Side-chain swaps in a minibinder against a bacterial secreted protein

The target was a secreted protein from bacteria, possibly a single domain of it: MLVTLVAMLCNGQLCMEKVVTNSEMSGITMTSCAVSAQIGIADWMSKGPYHEWRLQSYKCVAGTYVPKTHA

The starting design was a 94-residue minibinder: GSIRTYTLELSDGDVFKADSKGNVEVRFAPGARPSPRLGLLAFLLFLKAQLENPKVSKRDRRRIRRKIRLAERVLRSGPSDAEVVKARDFLVNN

Computed backbone of the complex, before any changes:
């Protein structure tokens, strides 16, 4: 149903989670997220403020996800 | 609860997790770059975890098992990126 793509982005020692997209915004499914998230995240990062950041991890989550920005 | 989780850790440090609820997580080793092979591997773990989802039908389980066998065969073959993309697209569409 609702699928959320979340990226953990890092710049040096600073890391934060960001919601990249979800199934309501872009029509991704859990399948397409699992298979193609890397490409979608790379494109999304290149077009926004995180183009110089590093992708440390990502996850495809069933449902709504509240990003963690503190750790 | 009843959530079943599959974890795969590669020798280079990449870690893949999938659970029976359909969640998938990929953590990259330091210095590693995303590649089509890693995406196919994440999809493979997603499929394996789905076999533990009680809501998945018997028909879908048979289809999932066939896809798992194909994905594993492709990954074992040492494929090029182009071969991985072709396999990925086939698995998504069938």
């Amino acid at each position: 149903m609702l699928v959320t793509l979340v990226a953990m982005l890092c710049n040096g020692q600073l890391c934060m989670e960001k919601v990249v997209t979800n199934s309501e915004m872009s029509g991704i499914t859990m399948t397409s997220c699992a298979v193609s998230a890397q490409i979608g995240i790379a494109d999304w990062m290149s077009k926004g403020p995180y183009h110089e950041w590093r992708l440390q991890s990502y996850k495809c989550v069933a449902g709504t996800y509240v990003p963690k920005t503190h750790a | 609860g009843s959530i079943r989780t599959y974890t795969l850790e590669l020798s280079d440090g990449d870690v893949f997790k999938a659970d029976s609820k359909g969640n998938v997580e990929v953590r990259f080793a330091p210095g590693a770059r995303p590649s089509p092979r890693l995406g196919l591997l994440a999809f493979l773990l997603f499929l394996k975890a789905q076999l533990e989802n009680p809501k998945v039908s018997k028909r879908d389980r048979r289809r999932i098992r066939r896809k798992i066998r194909l994905a594993e065969r492709v990954l074992r073959s040492g494929p090029s990126d182009a071969e991985v993309v072709k396999a990925r697209d086939f698995l998504v569409n069938n």

All structures and effects described here were computed from predictions of the binding interface, and none was measured.

Checked Phe28→Trp/Arg88→His in silico; it looked like a large downgrade from the starting design. The binder's Phe28, in the loop after strand 3, had rested against target Gln38, Leu55, Ser57 and Tyr58, with a backbone hydrogen bond to Gln56. Arg88, on binder helix 3, had leaned on target Val35. The variant could not be placed reliably on the target, so its contacts were unknown. Tryptophan may have crowded the site, or histidine may have lacked arginine's reach, but the two could not be separated.

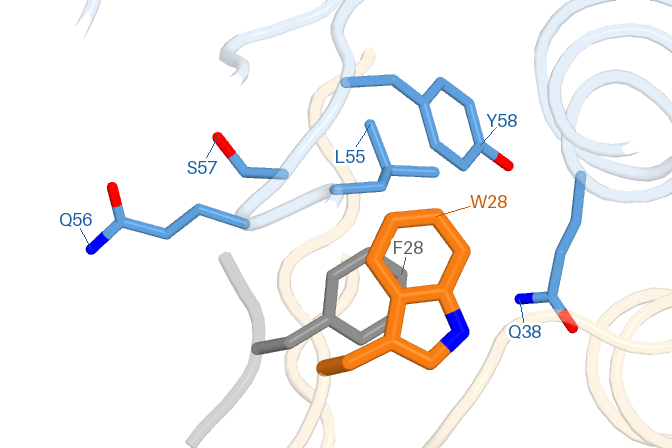
Phe28→Trp beside target Gln38 and Leu55 to Tyr58, with the old side chain gray, the new one orange and the target's residues blue. In every panel, a dashed line is a polar contact in that particular model; the text follows the consensus of the predictions, so the two can differ.

The Val24→Thr variant was predicted to be a stronger binder than the starting design, and it became the current lead. On binder strand 3, both residues made the same backbone hydrogen bond to target Cys60. Elsewhere, contact with target Thr31 passed from the binder's Val92 to its Phe46. Threonine keeps valine's size and strand-friendly branching while adding a hydroxyl, which may suit a partly exposed position. No new hydrogen bond appeared, however, and the contacts did not fully explain the gain.

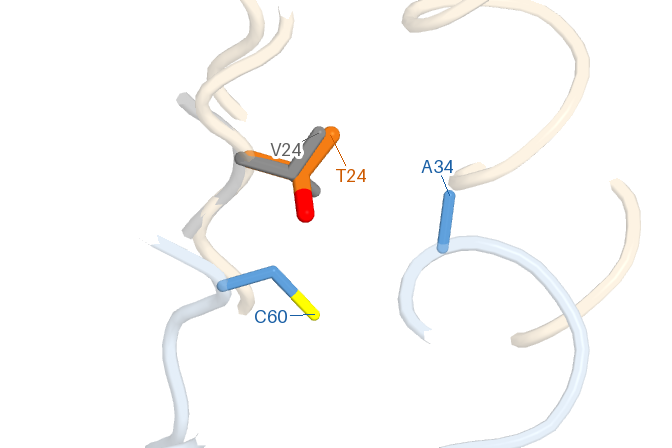
Val24→Thr with target Ala34 and Cys60.

Phe46→Trp came out as a large predicted regression from the current lead. Phe46, on binder helix 1, lay against Met30, Thr31 and Ala34 of the target's helix, and tryptophan touched the same residues. The contacts therefore gave no explanation, though the larger double ring may have fitted poorly in a space suited to a phenyl group.

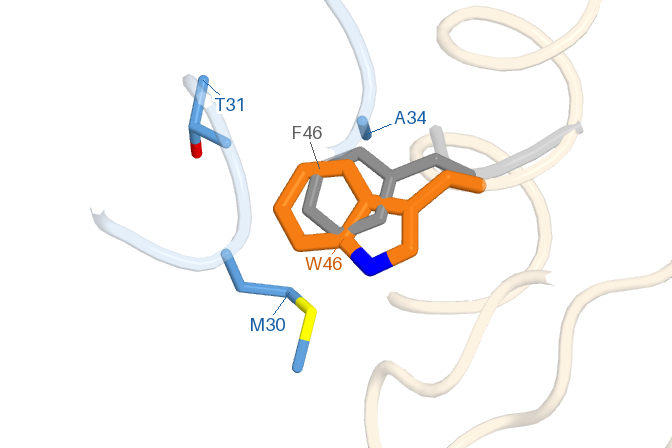
Phe46→Trp with target Met30, Thr31 and Ala34.

With Asp14→Thr/Gly39→Ser/Phe43→Trp installed, the binder was expected to be superior, and all three swaps passed into the current lead. On binder helix 1, Gly39 had only grazed target Ala34 and Gln38, whereas serine hydrogen-bonded to the backbone of target Val35. Phe43 had covered target Thr31 and Val35, and tryptophan covered Ala34 and Val35. The binder's Arg27 also gained a hydrogen bond to target Gln56, while position 14, on strand 2, had no lasting target contact in either form. A new polar anchor and a broader ring over small nonpolar side chains were both plausible contributors, but neither was tested alone.

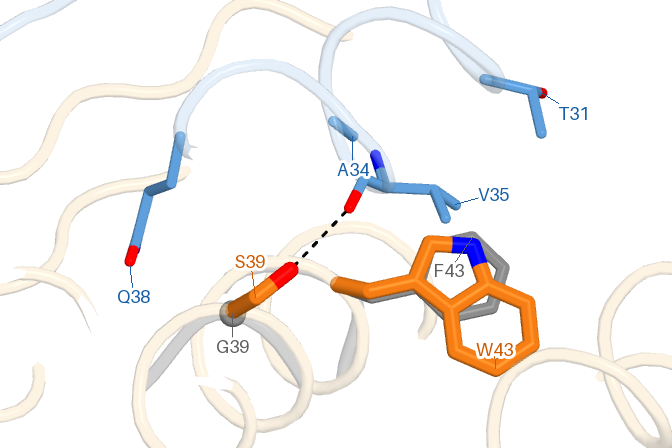
Phe43→Trp and Gly39→Ser with target Thr31, Ala34, Val35 and Gln38.

With Ala42→Arg/Phe46→Tyr, the binder likely ranked far below the current lead. Ala42, on binder helix 1, had just brushed target Ala34 and Tyr58. Arginine pressed against both and hydrogen-bonded to the backbone of target Cys33 and Ala34. Tyr46 kept target Met30 and Ala34 but lost Thr31, and the binder's Arg27 lost its bond to Gln56. Burying a charge or a hydroxyl on this largely nonpolar surface may have cost more than the new bonds returned.

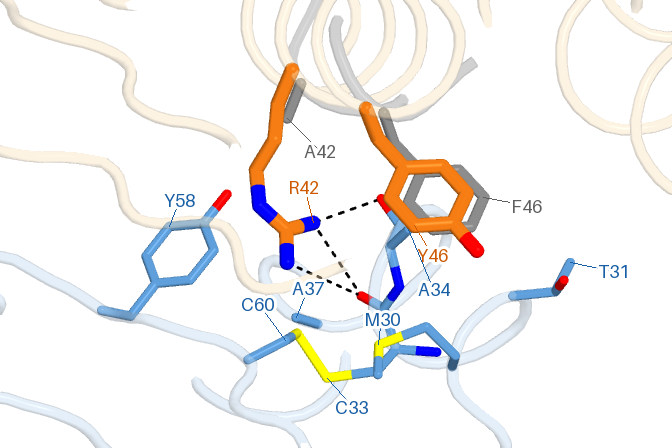
Ala42→Arg and Phe46→Tyr with target Met30, Thr31, Cys33, Ala34 and Tyr58.

Checked Val26→Met in silico; it looked like a downgrade. Val26, on binder strand 3, paired its backbone with target Tyr58 and rested its side chain against that residue. Methionine did both as well, so the contacts left the loss unexplained. Its long, flexible chain may have supported the strand less well than compact valine.

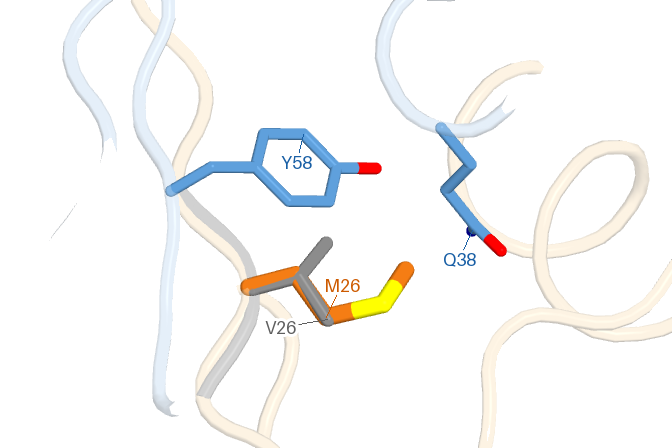
Val26→Met with target Gln38 and Tyr58.

The Val26→Asn variant was modelled as a much weaker binder than the current lead. Again the backbone bond and side-chain contact with target Tyr58 survived. Asparagine is polar and generally a poor strand former, so the larger loss than with methionine suggested that both nonpolar character and shape mattered here.

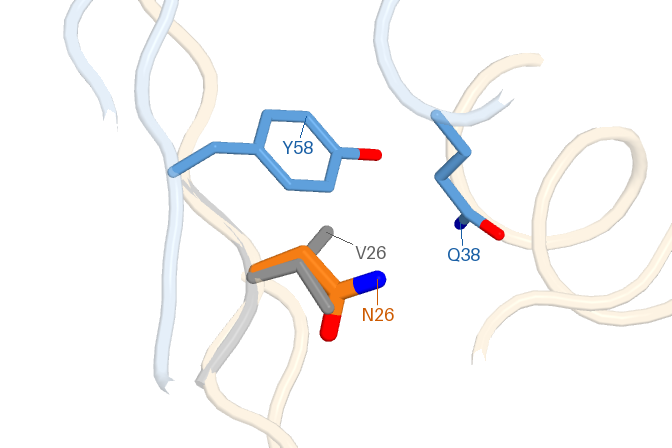
Val26→Asn with target Gln38 and Tyr58.

Ala42→Thr/Pro79→Ala/Val92→Lys was computed to be a large regression. Like alanine, Thr42 on binder helix 1 only skimmed the target, now including Gln38, and binder loop position 79 made no lasting contact before or after. On binder helix 3, Lys92 touched target Val35 as valine had. The contacts did not account for the drop. A charge beside a nonpolar patch, a branched residue in a helix and the loss of a loop-stiffening proline were all possible causes.

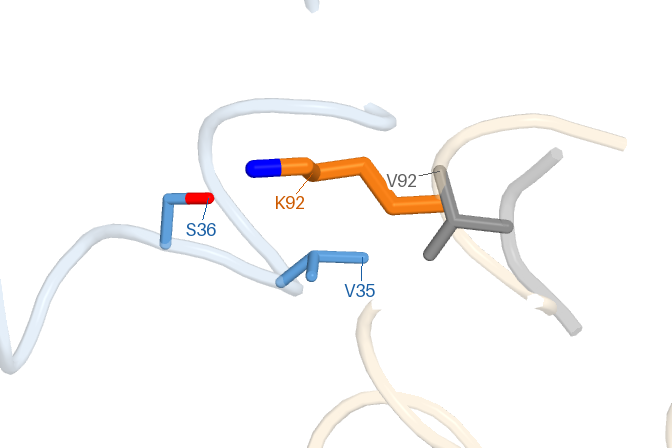
Val92→Lys with target Val35 and Ser36.

With Ser39→Lys/Val92→Ile installed, the binder was expected to be far inferior. The binder's Ser39 had hydrogen-bonded to the backbone of target Val35, whereas lysine lay along target Gln38 and Ile39 without that bond. The backbone of binder Ser35 also lost its bond to target Gln38, while Ile92 kept the contact with target Val35. The long lysine may have disturbed these polar links, although isoleucine could have shared the blame.

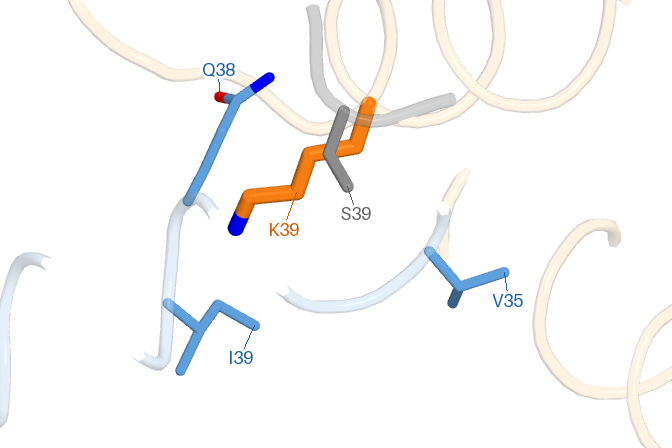
Ser39→Lys with target Val35, Gln38 and Ile39.

With Asn23→Gln/Glu25→Thr, the binder likely ranked alongside the current lead, which was retained. On binder strand 3, Gln23 preserved asparagine's hydrogen bond to the backbone of target Ala62 and added contact with Val61 and Ala62. Thr25 lay against target Lys59 as glutamate had. These positions seemed to tolerate other polar residues, and the negative charge near Lys59 did not appear essential, unless the two swaps offset each other.

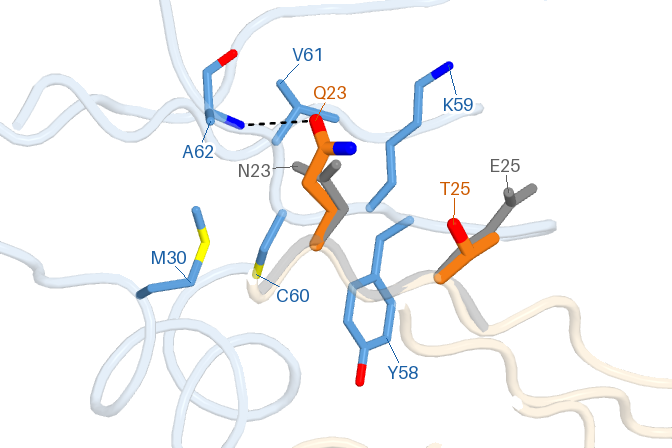
Asn23→Gln and Glu25→Thr with target Lys59, Val61 and Ala62.

Checked Gly22→Phe/Thr24→Leu/Val26→Ile in silico; it looked like a steep downgrade. All three sat on binder strand 3. Gly22 had been only marginally in touch with target Met30 and Cys60, while phenylalanine met Met1 and Met30. Leu24 added contact with target Ala34, and the backbone bonds to Cys60 and Tyr58 persisted, as did the side-chain contact from position 26. Target Thr31 passed back from the binder's Phe46 to Val92. The combined bulk may have shifted the binder's helices against the target.

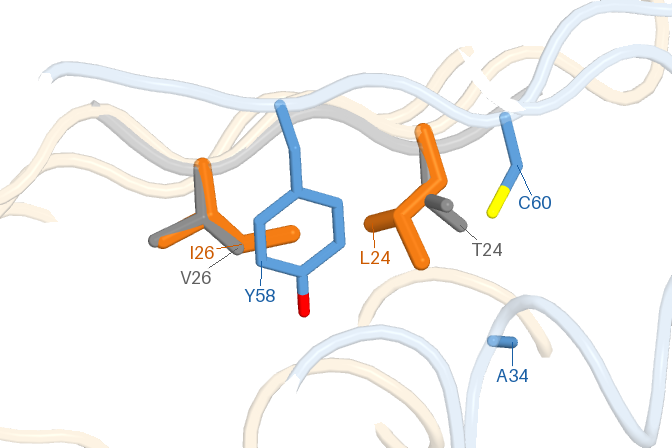
Thr24→Leu and Val26→Ile with target Ala34, Tyr58 and Cys60.

The Thr24→Tyr/Val26→His/Trp43→Tyr variant was predicted to bind much more weakly than the current lead. Tyr24 kept the backbone bond and spread across target Ala34, Tyr58 and Cys60, His26 kept valine's contacts, and Tyr43 exchanged target Ala34 for Thr31. The binder's Phe28 picked up target Ser57 and its Val92 picked up Thr31, but the hydrogen bonds to target Gln56 from Arg27 and to Gln38 from Ser35 disappeared. Rings on the pairing strand may have forced a poorer fit, though the swap at 43 could also have contributed.

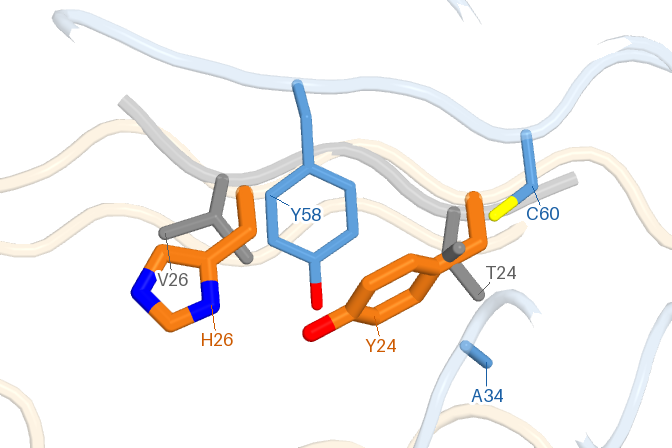
Thr24→Tyr and Val26→His with target Ala34, Tyr58 and Cys60.

Arg88→Lys/Asn94→Gln came out as a predicted improvement, and both swaps were carried into the current lead. On binder helix 3, arginine had simply leaned on target Val35. Lysine kept that contact and added a hydrogen bond to its backbone, while the binder's Arg27 lost its bond to target Gln56. The binder's terminal residue 94 made no lasting target contact in either form. Lysine's pairing of a nonpolar stem with a hydrogen-bonding tip was the likelier explanation, but it was not isolated.

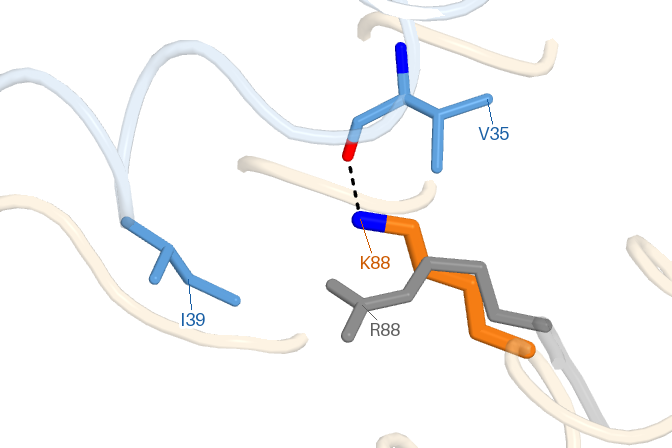
Arg88→Lys with target Val35 and Ile39.

With Thr24→Trp/Leu38→Asp installed, the binder was expected to be greatly inferior. Trp24 kept the Cys60 backbone bond, contacted target Ala34, Tyr58 and Cys60, and hydrogen-bonded to Tyr58 and the Ala34 backbone. On binder helix 1, Leu38 had grazed target Gln38, and aspartate made no lasting contact. The binder's Phe28 gained target Gln38, but its Pro34 and Ser35 both lost that residue, and Trp43 lost target Ala34. As with leucine and tyrosine at 24, extra local contact came with losses elsewhere, suggesting that bulk there acted as a wedge. The new charge at 38 remained another possible cause.

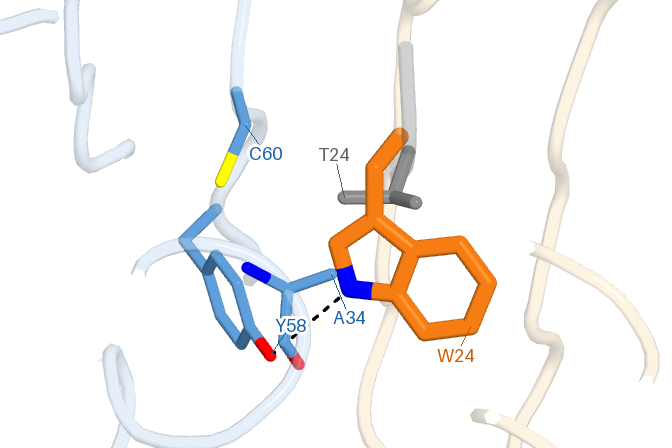
Thr24→Trp with target Ala34, Tyr58 and Cys60.

With Phe28→Leu/Lys88→Leu, the binder likely ranked below the current lead. The binder's Leu28 kept target Leu55 and the backbone bond to Gln56, but no longer reached Tyr58. Leu88 still touched target Val35 but had no polar tip to bond with its backbone, and the binder's Trp43 lost target Ala34. Each swap removed an interaction, so either could have contributed.

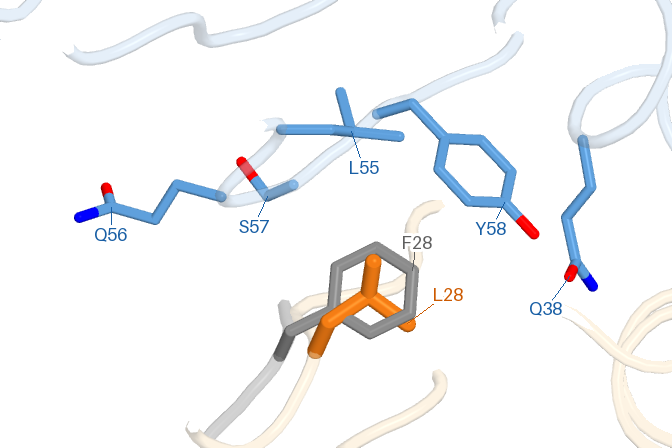
Phe28→Leu with target Gln38 and Leu55 to Tyr58.

Checked Phe46→Val in silico; it looked like a large downgrade. Where the ring had spanned target Met30, Thr31 and Ala34, valine reached only Ala34. The binder's Trp43 lost Ala34, and its Phe28 gained target Gln38. Since both a smaller and a larger residue had fared badly as single swaps, position 46 appeared to need a close match to phenylalanine's shape.

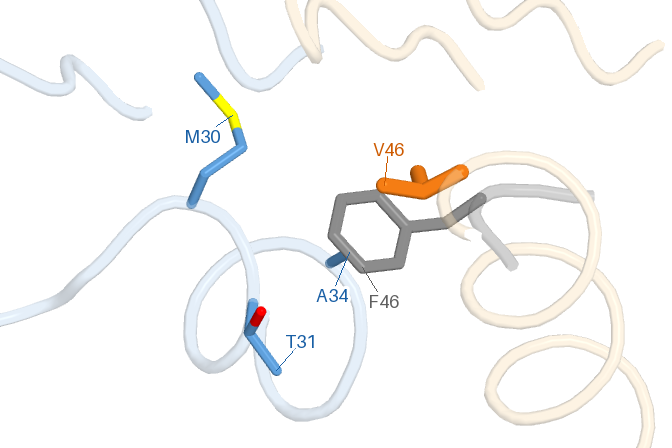
Phe46→Val with target Met30, Thr31 and Ala34.

The Asn23→Phe/Glu25→Asp/Phe46→Met variant was modelled as a far weaker binder, and it sat differently on the target. Phe23 gave up asparagine's bond to target Ala62, met Met30 and Ala34, and took the Cys60 backbone bond previously made by binder Thr24. Asp25 left target Lys59 and only skimmed Ser57 and Tyr58, while Met46 retained just Met30. The strand appeared to have slipped out of register, perhaps because the new ring at 23 favored the target's nonpolar helix surface.

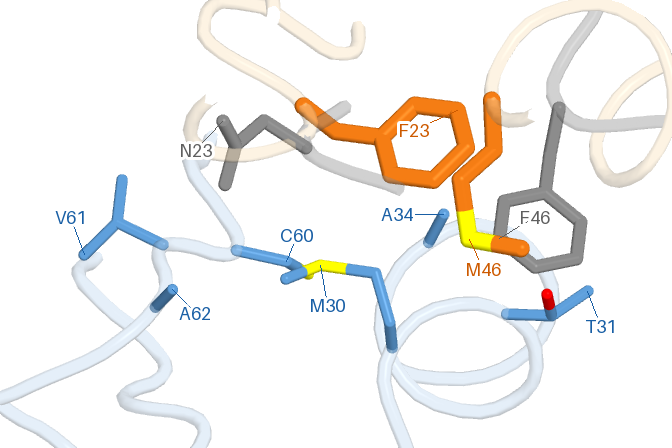
Asn23→Phe and Phe46→Met with target Met30, Thr31, Ala34, Cys60 and Ala62.

Lys21→Tyr/Gly22→Tyr/Ser35→His was computed to be a large regression. In the binder loop before strand 3, position 21 traded a faint contact with target Met30 for one with Ala62. Tyr22 lay against target Met1 and Met30, which was more contact than glycine had made, and the binder's His35 preserved the backbone bond to target Gln38. The contacts did not explain the loss. Both variants with a ring at 22 fared badly, so glycine's backbone freedom may have mattered, though each carried other swaps.

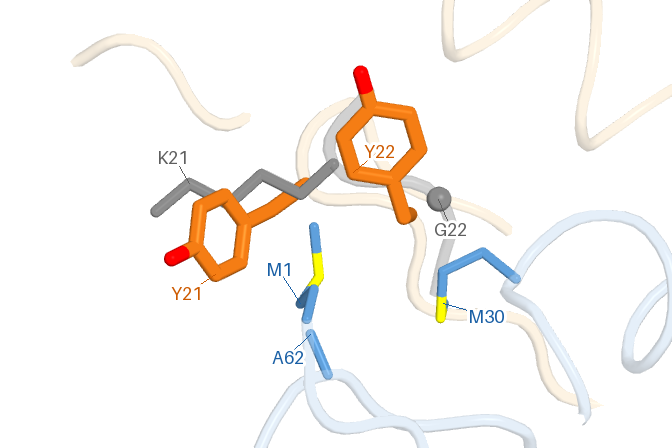
Gly22→Tyr and Lys21→Tyr with target Met1, Met30 and Ala62.

The best design overall carried Asp14→Thr/Val24→Thr/Gly39→Ser/Phe43→Trp/Arg88→Lys/Asn94→Gln. It was predicted to be a far better binder than the starting design, with a confidently modelled interface.

Its sequence was: GSIRTYTLELSDGTVFKADSKGNTEVRFAPGARPSPRLSLLAWLLFLKAQLENPKVSKRDRRRIRRKIRLAERVLRSGPSDAEVVKAKDFLVNQ

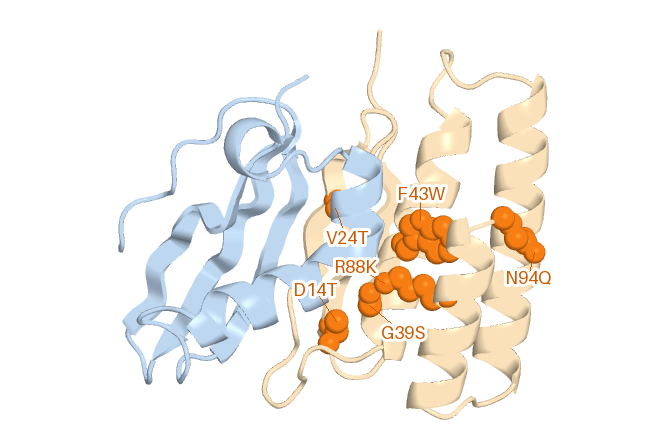
The whole final complex, with the target pale blue, the binder pale orange and the side chains that differ from the start as orange spheres.

Against this target, the predictions favored a binder that paired with its exposed strand and covered the neighboring helix. Backbone bonds ran from binder positions 24, 26 and 28 to target Cys60, Tyr58 and Gln56. The preferred side chains were a small, branched threonine at 24, valine at 26 against Tyr58, and phenylalanine at 28 across Leu55 and Tyr58. Polar residues suited 23, which bonded to the target's Ala62 backbone, and 25, beside target Lys59.

On the target's helix, the predictions favored phenylalanine at binder position 46 over Met30, Thr31 and Ala34, most clearly because single swaps tested it. With less direct evidence, they favored tryptophan at 43 over target Ala34 and Val35, valine at 92 against Val35, lysine at 88 bonding to the Val35 backbone, and a small serine at 39. The binder's Pro34 and Ser35 held target Gln38.

The predictions disfavored resizing Phe46 or making position 26 longer or polar. In combined swaps, they also disfavored bulk at 22 and 24, a ring at 23, larger residues at 42 and lysine at 39 or 92. Added contacts often accompanied weaker predicted binding, and the favored designs were those that preserved the fit across strand and helix together.